Engineer: How does a small helical binder grip a surface where exposed aromatic and aliphatic side chains lie among charges of both signs? That is the problem at this site on tRNA-specific adenosine deaminase from Pseudomonadota.

The target sequence is: MEEALSLAQAAADAGEVPVGAVITDGQGRLLAARRNEMRKLNDATAHAELLAIRDAMAASGRDRLEQCDLYVTLEPCTMCAGAIAHARLRRVYYAAEDVKGGAVDNGVRFFHQPSCNHKVEAMGGLYQVRAEKLLKEFFATKR

The starting 65-residue minibinder is: DREAERRRERNLPRLFRMIRDKAKKTDSPEIQERLEKAFDELTSLFYRKASEEEFEKLEEEIKKI

Predicted starting complex, target first:
């Protein structure tokens, strides 16, 4: 989680929404580390989670990330929750809850929907104070 | 083996919930840092396939926080 928080800070410094994500393999080795790049890439879907998933598949030469875990600083939205399920990630750790845009423990609770055919273990609420502080500081300064 | 794997798979979410529940009870930066370190150790124990004794030792440390 520390590396994901460092990436979230780097996103904020670059004027991006401060979200960072890392993916580890089944032994805890780093496969991918990305941050939000929506403005840089002119792509509303360039979320930290999605970019990290794509990089991890490219790095492993696989189209599934079974036994891999995702660490992300903010609760995944519906789009990213769907990408997580398609990638067959084992676990998702998230730091800050997103009451408005989150889709894991808030909103649609995507992993509990009948259309979600993969069991993802989602665990949120650690590093929450640090992740929320970063988000609050970013949005308080609004670009 | 397979039983050891099942035990680690149960220990991970169980100990995570203990850490998270303690983290929800306080805003103390010192206690938050100790709980964050305990989470990092928990994931480390899981990835290196640590013994049940090591998980039990971590559990006792979490209870002291």
């Amino acid at each position: 989680m520390e590396e994901a928080l460092s990436l979230a800070q780097a996103a904020a410094d670059a004027g991006e929404v401060p979200v960072g994500a890392v993916i580890t393999d089944g032994q805890g080795r780093l496969l991918a580390a990305r941050r939000n790049e929506m403005r840089k890439l002119n792509d509303a879907t360039a979320h930290a989670e999605l970019l990290a998933i794509r990089d991890a598949m490219a790095a492993s030469g696989r189209d599934r990330l079974e036994q891999c875990d995702l660490y992300v600083t903010l609760e995944p939205c519906t789009m990213c929750a769907g990408a997580i399920a398609h990638a067959r990630l084992r676990r998702v750790y998230y730091a800050a809850e997103d009451v408005k845009g989150g889709a894991v423990d808030n909103g649609v609770r995507f992993f509990h929907q009948p259309s979600c055919n993969h069991k993802v273990e989602a665990m949120g609420g650690l590093y929450q104070v640090r992740a929320e502080k970063l988000l609050k500081e970013f949005f308080a300064t609004k670009r | 083996d397979r039983e050891a794997e099942r035990r680690r798979e149960r220990n991970l979410p169980r100990l995570f919930r203990m850490i998270r529940d303690k983290a929800k009870k306080t805003d103390s930066p010192e206690i938050q840092e100790r709980l964050e370190k305990a989470f990092d150790e928990l994931t480390s124990l899981f990835y290196r396939k640590a013994s049940e004794e090591e998980f039990e030792k971590l559990e006792e440390e979490i209870k002291k926080i």

Analyst: All structures and outcomes here are computed, not measured, and real binding may differ. Each step mutates the binder's parent sequence, meaning the best design so far.

Engineer: Start with E9D/R20Y/Y47L. In helix 1, E9 forms a salt bridge with target R91, and R20 grazes target G124 and L126. In helix 2, Y47 hydrogen-bonds to target T24, D69 and Y71. Would the variant bind better or worse?

Analyst: Far worse, by prediction, with no reliable bound pose. Leucine cannot make tyrosine's hydrogen bonds, and aspartate may fall short of target R91, but the effects cannot be separated.

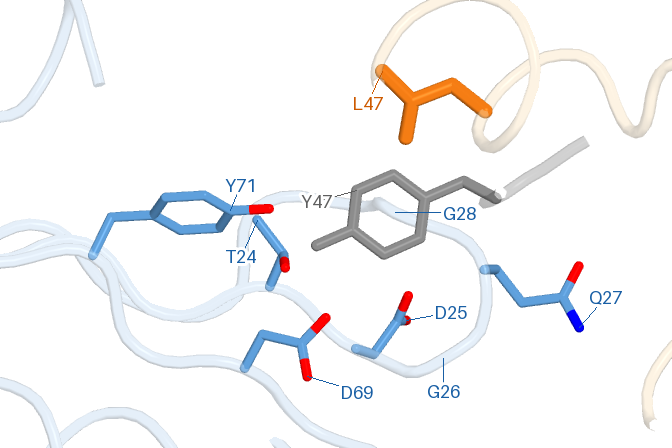
Y47L, with the old side chain gray, the new one orange, and target residues including T24, D69 and Y71 blue. Dashes in these pictures mark polar contacts in a single prediction; a bond that most other predictions lack is treated as absent in the text.

Engineer: Next is P13R/F39V/D40W. P13 brushes target E121 and M123. On helix 2, F39 rests against target Y71, Y93, L126 and Y127, and D40 hydrogen-bonds to that Y127. Does this variant retain less affinity?

Analyst: Yes, much less is predicted, and its placement is uncertain. Valine probably underfills the aromatic patch, while tryptophan may crowd its edge.

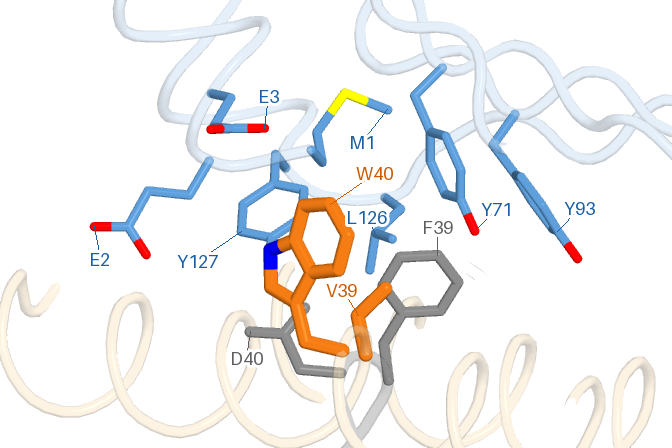
F39V and D40W beside target Y71, Y93, L126 and Y127.

Engineer: E9Q/E36Q/T43E alters E9 and E36, which pair with target R91 and R130, and T43, which lightly touches target Y71 and Y93. Does that make a better or a worse binder?

Analyst: A far worse one in the model, which cannot dock it convincingly. Neutral amides give up the salt bridges, and a new charge beside the target's rings may be costly to strip of water.

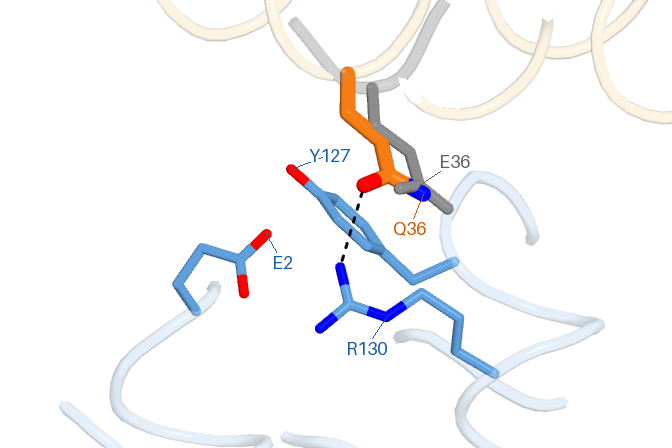
E36Q near target E2, Y127 and R130.

Engineer: L12 lies against target R91 and M123, and F39 sits in the aromatic patch. True or false: L12M/F39M would cost binding.

Analyst: True, the predicted loss is large, and no dependable pose emerges. Methionine is still hydrophobic, which suggests that shape or rigidity matters at one or both positions.

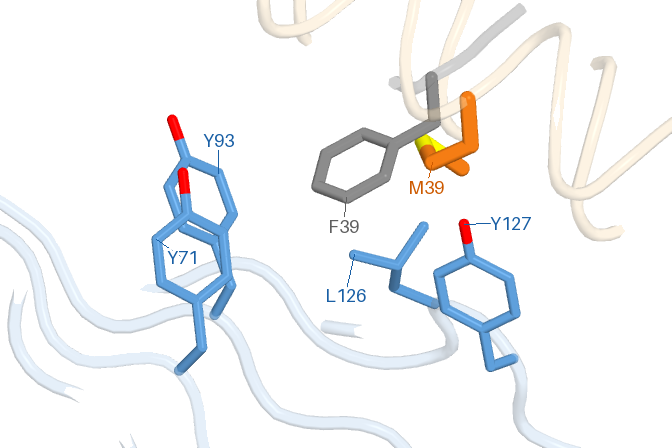
F39M among target Y71, Y93, L126 and Y127.

Engineer: In E5Y/P13R/L35F, the original E5 and L35 have no lasting target contact, and P13 only skims the surface. Better or worse than the parent sequence?

Analyst: Better, as computed, so all three carry forward. Y5 hydrogen-bonds to target R90, and F35 grazes target L126. R13 meets target M123 and forms a salt bridge with target E121, though near the like-charged target R91. The added polar contacts plausibly anchor helix 1.

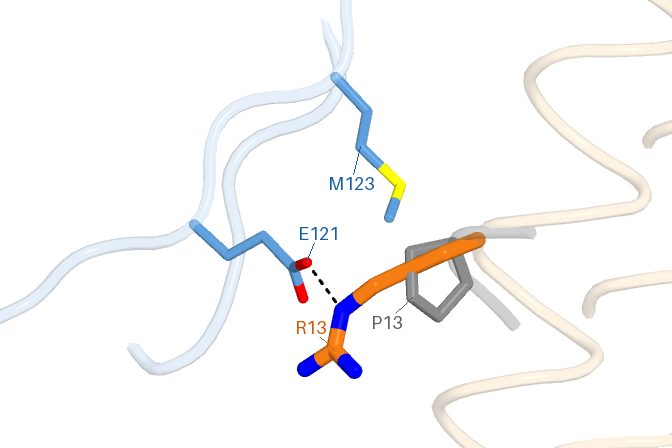
P13R beside target E121 and M123.

Engineer: Now I19P/D40E/T43S. I19 leans on target L126, D40 bonds to target Y127 near target E2, and T43 skims the aromatic patch. Is less affinity retained?

Analyst: Yes, far less is expected, and the pose is unresolved. Proline probably disrupts helix 1, and the longer glutamate may misplace the hydrogen bond.

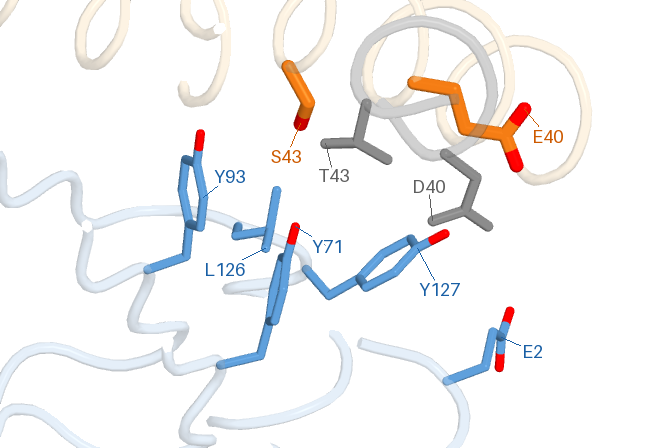
D40E and T43S near target E2, Y71, Y93 and Y127.

Engineer: F16G/I19F/D40V changes those same I19 and D40 contacts, plus F16, which nestles against target Y93, M123, G124 and L126. A better or a worse binder?

Analyst: A much worse one by prediction, without a trustworthy pose. Glycine removes a central ring and favors helices poorly, while valine's side chain cannot hydrogen-bond. Either could be responsible.

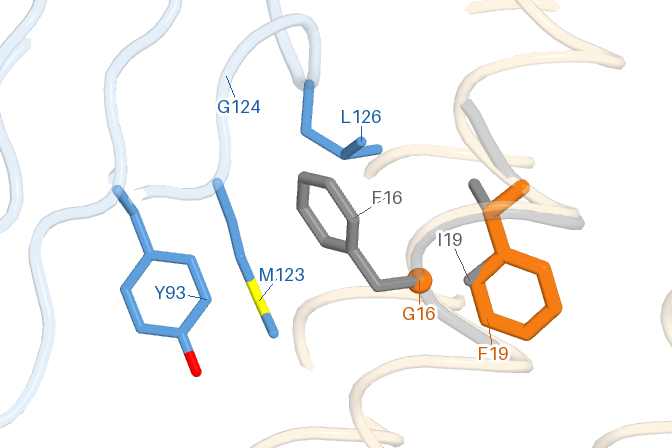
F16G and I19F, overlaid on the parent's pose, with target Y93, M123, G124 and L126.

Engineer: F16Y/K25E adds a hydroxyl to that central ring and reverses the charge of K25, which has no stable target partner. True or false: binding suffers.

Analyst: True, modelled binding falls. Y16 hydrogen-bonds to the backbone of target G124 but loses its packing against target Y93. The new bond may not repay that loss.

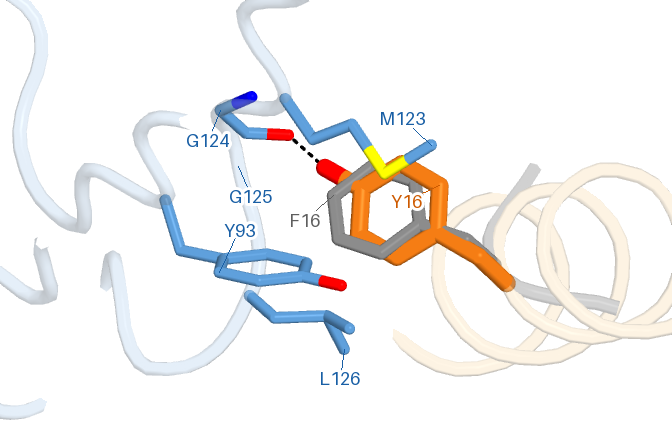
F16Y beside target Y93, M123, G124 and L126.

Engineer: Consider Y5E/I19F, where Y5 bonds to target R90 and I19 touches target L126. Would it bind better or worse?

Analyst: Better, the model says, and it becomes the parent sequence. E5 makes no persistent contact, F19 rests on target L126, and binder L12 regains target M123. The larger ring may cover the target leucine well enough to outweigh the lost hydrogen bond.

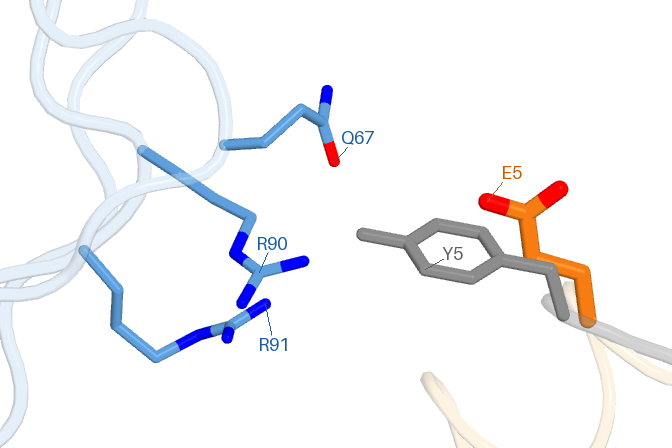
Y5E near target Q67, R90 and R91.

Engineer: The next step is F16Y/Q32L. F16 holds its place between target Y93, M123 and L126, and Q32 touches target V129. Does the variant retain less affinity?

Analyst: Yes, far less, as predicted. Y16 keeps its packing and bonds to the backbone of target G124 and L126, and L32 still meets target V129. Binder L12 loses target M123 and binder E36 nears the like-charged target E2, but the contacts don't explain so large a drop.

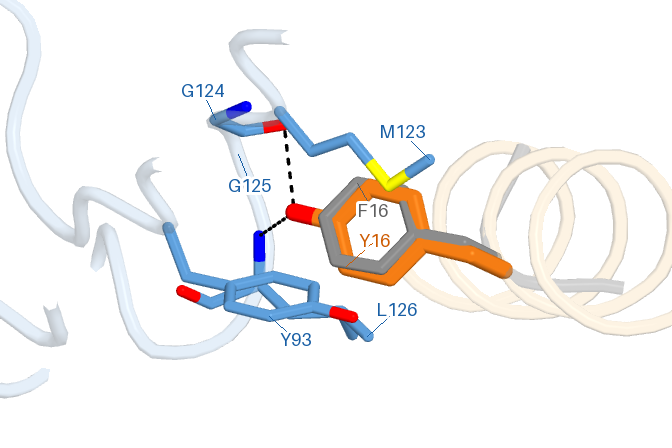
F16Y with target Y93 and M123 through L126.

Engineer: With E5Y/F19L/K49G, F19 currently covers target L126, while E5 and the loop residue K49 lack steady partners. Does the binder come out better or worse?

Analyst: Better in the prediction, making this the new parent sequence. Y5 bonds to target R90 again, L19 keeps target L126, and binder R13 recovers target M123. Glycine makes no steady contact but may ease the loop's turn. Gains have accompanied both directions at position 5, so tyrosine cannot simply take the credit.

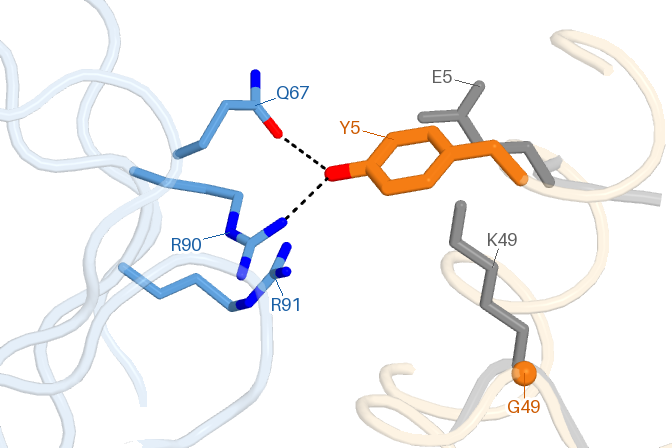
E5Y and K49G, shown with target Q67, R90 and R91.

Engineer: L12 contacts target R91, R20 brushes target G124 and L126, and F46 lies along target R90. True or false: L12I/R20P/F46G would cost binding.

Analyst: True, computed binding drops sharply, leaving no credible pose. Proline and glycine could each destabilize a helix, and glycine also removes the ring beside the target arginine.

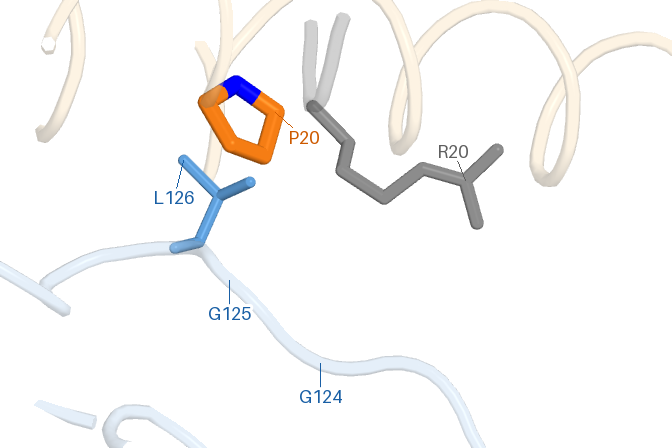
R20P near target G124, G125 and L126.

Engineer: What about F16Y/L19E/E36D? F16 and L19 share target L126, and E36 pairs with target R130. Better or worse?

Analyst: Far worse is the prediction, with the binder's position unsettled. Glutamate puts a charge against a hydrophobic side chain, which is probably unfavorable, and the shorter aspartate may strain the salt bridge.

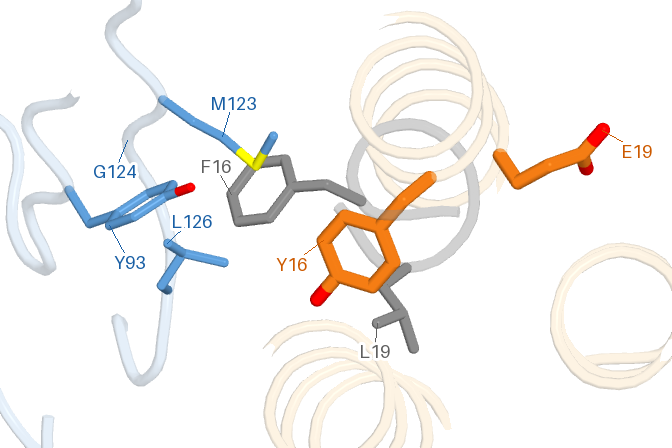
F16Y and L19E beside target Y93, M123 and L126.

Engineer: E9L/R13K alters E9, paired with target R91, and R13, paired with target E121. Does it keep less affinity than the parent sequence?

Analyst: Yes, much less in the model. K13 preserves its salt bridge, but L9 merely touches target E121, and binder F46 leaves target R90. Losing the charge pair with target R91 is a likely contributor.

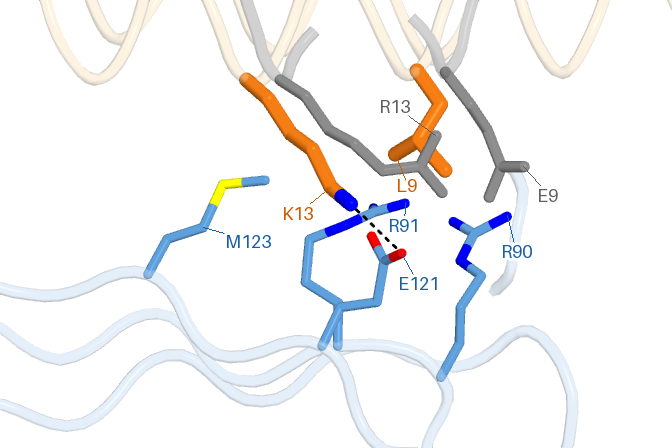
R13K and E9L among target R90, R91, E121 and M123.

Engineer: Assess Y5F/R13N/L19M. Y5 bonds to target R90, R13 pairs with target E121, and L19 sits on target L126. A better or a worse binder?

Analyst: A far worse one, as modelled. F5 only grazes target R90, M19 keeps its contact, and N13 hydrogen-bonds to target R91 while giving up the salt bridge. A neutral amide may be a poor substitute for that charge.

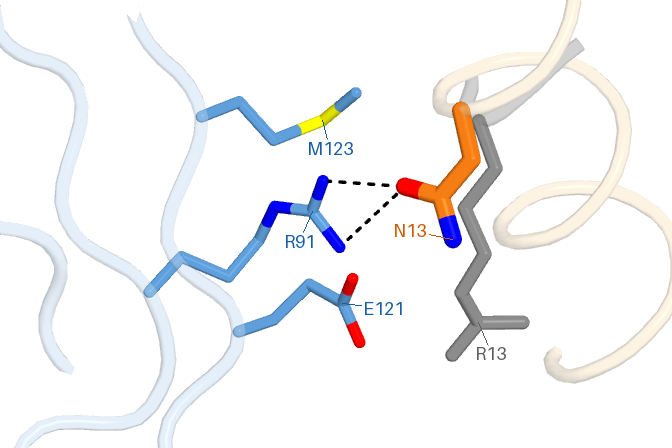
R13N beside target R91, E121 and M123.

Engineer: R13Q/R20E replaces the arginine paired with target E121 and the one skimming target G124 and L126. True or false: binding is lost.

Analyst: True, a large loss is predicted, and no clear pose remains. Glutamine cannot form the salt bridge, and a more negative helix 1 may sit poorly near target E121.

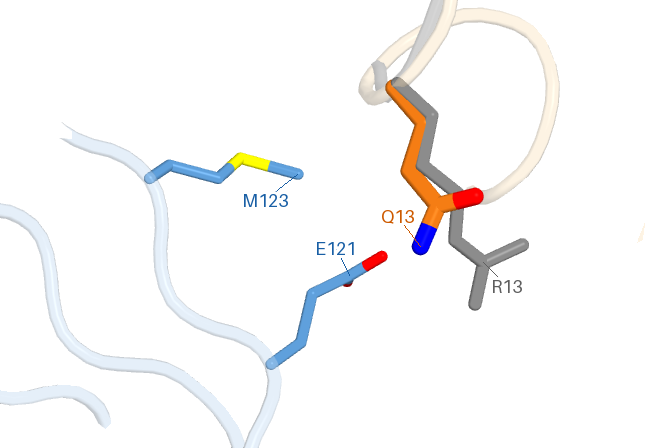
R13Q, superimposed on the parent's pose, with target E121 and M123.

Engineer: Take F16H/T43N/Y47L. F16 presses on target Y93 and its neighbors, T43 skims the target's rings, and Y47 bonds to target T24, D69 and Y71. Would it bind better or worse?

Analyst: Far worse, by computation, with no secure placement. Histidine makes a hydrophobic contact more polar, and leucine again removes the tyrosine's hydrogen bonds. Both probably hurt.

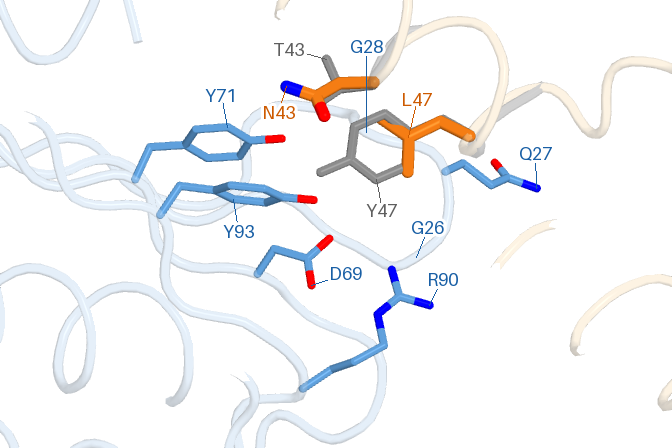
Y47L and T43N, laid onto the parent's pose, with target Q27, G28, D69, Y71 and Y93.

Engineer: In Y5E/F16Y/M18I, Y5 starts bonded to target R90, F16 lies against target Y93, M123, G124 and L126, and M18 has no regular contact. Is less affinity retained?

Analyst: Yes, predicted affinity is lower. E5 lets go of target R90, and Y16 trades target Y93 for a bond to the target's G124 backbone. Every variant containing F16Y fares worse, suggesting the hydroxyl fits poorly, although it never appears alone.

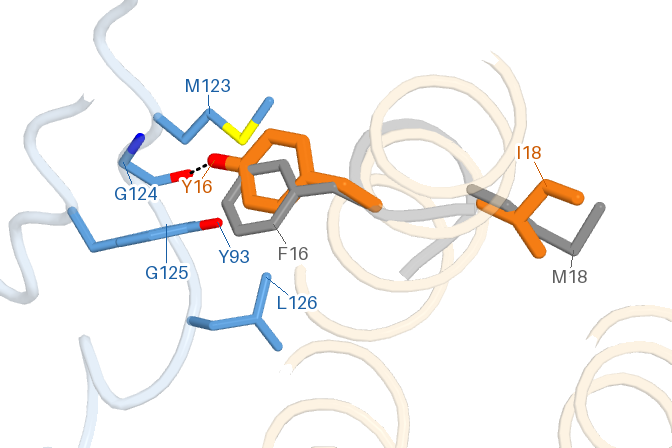
F16Y and M18I, shown with target Y93, M123, G124 and L126.

Engineer: Which design is best overall?

Analyst: The one produced by E5Y/F19L/K49G. It differs from the start by E5Y/P13R/I19L/L35F/K49G and is predicted to bind far better, with a confidently modelled interface.

Its sequence is: DREAYRRRERNLRRLFRMLRDKAKKTDSPEIQERFEKAFDELTSLFYRGASEEEFEKLEEEIKKI

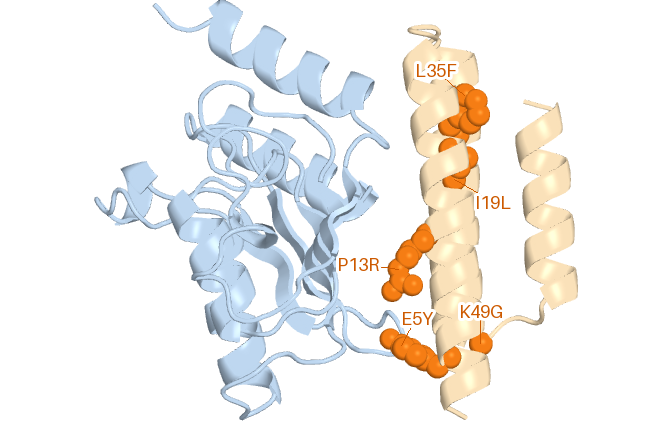
The whole final complex, with the target pale blue, the binder pale orange, and side chains that differ from the start as orange spheres.

Engineer: So what does this target want from a binder?

Analyst: The predictions favor a hydrophobic center, with binder F16 and F39 covering the patch around target Y93 and L126, and a nonpolar residue such as leucine at binder position 19. Around it they favor matched polar partners: binder E9, R13 and E36 pair with target R91, E121 and R130, respectively. Binder Y47 hydrogen-bonds to target T24, D69 and Y71, and binder D40 to target Y127. Binder L12 and F46 lie along target R91 and R90, while the bond from binder Y5 appears optional.

Because the mutations come in groups, individual roles remain inferences. Still, the predictions favor keeping proline and glycine out of the helices and preserving the salt bridges and the tyrosine at binder position 47. They disfavor a negative charge against target L126, and smaller, more flexible or more polar replacements for the central phenylalanines.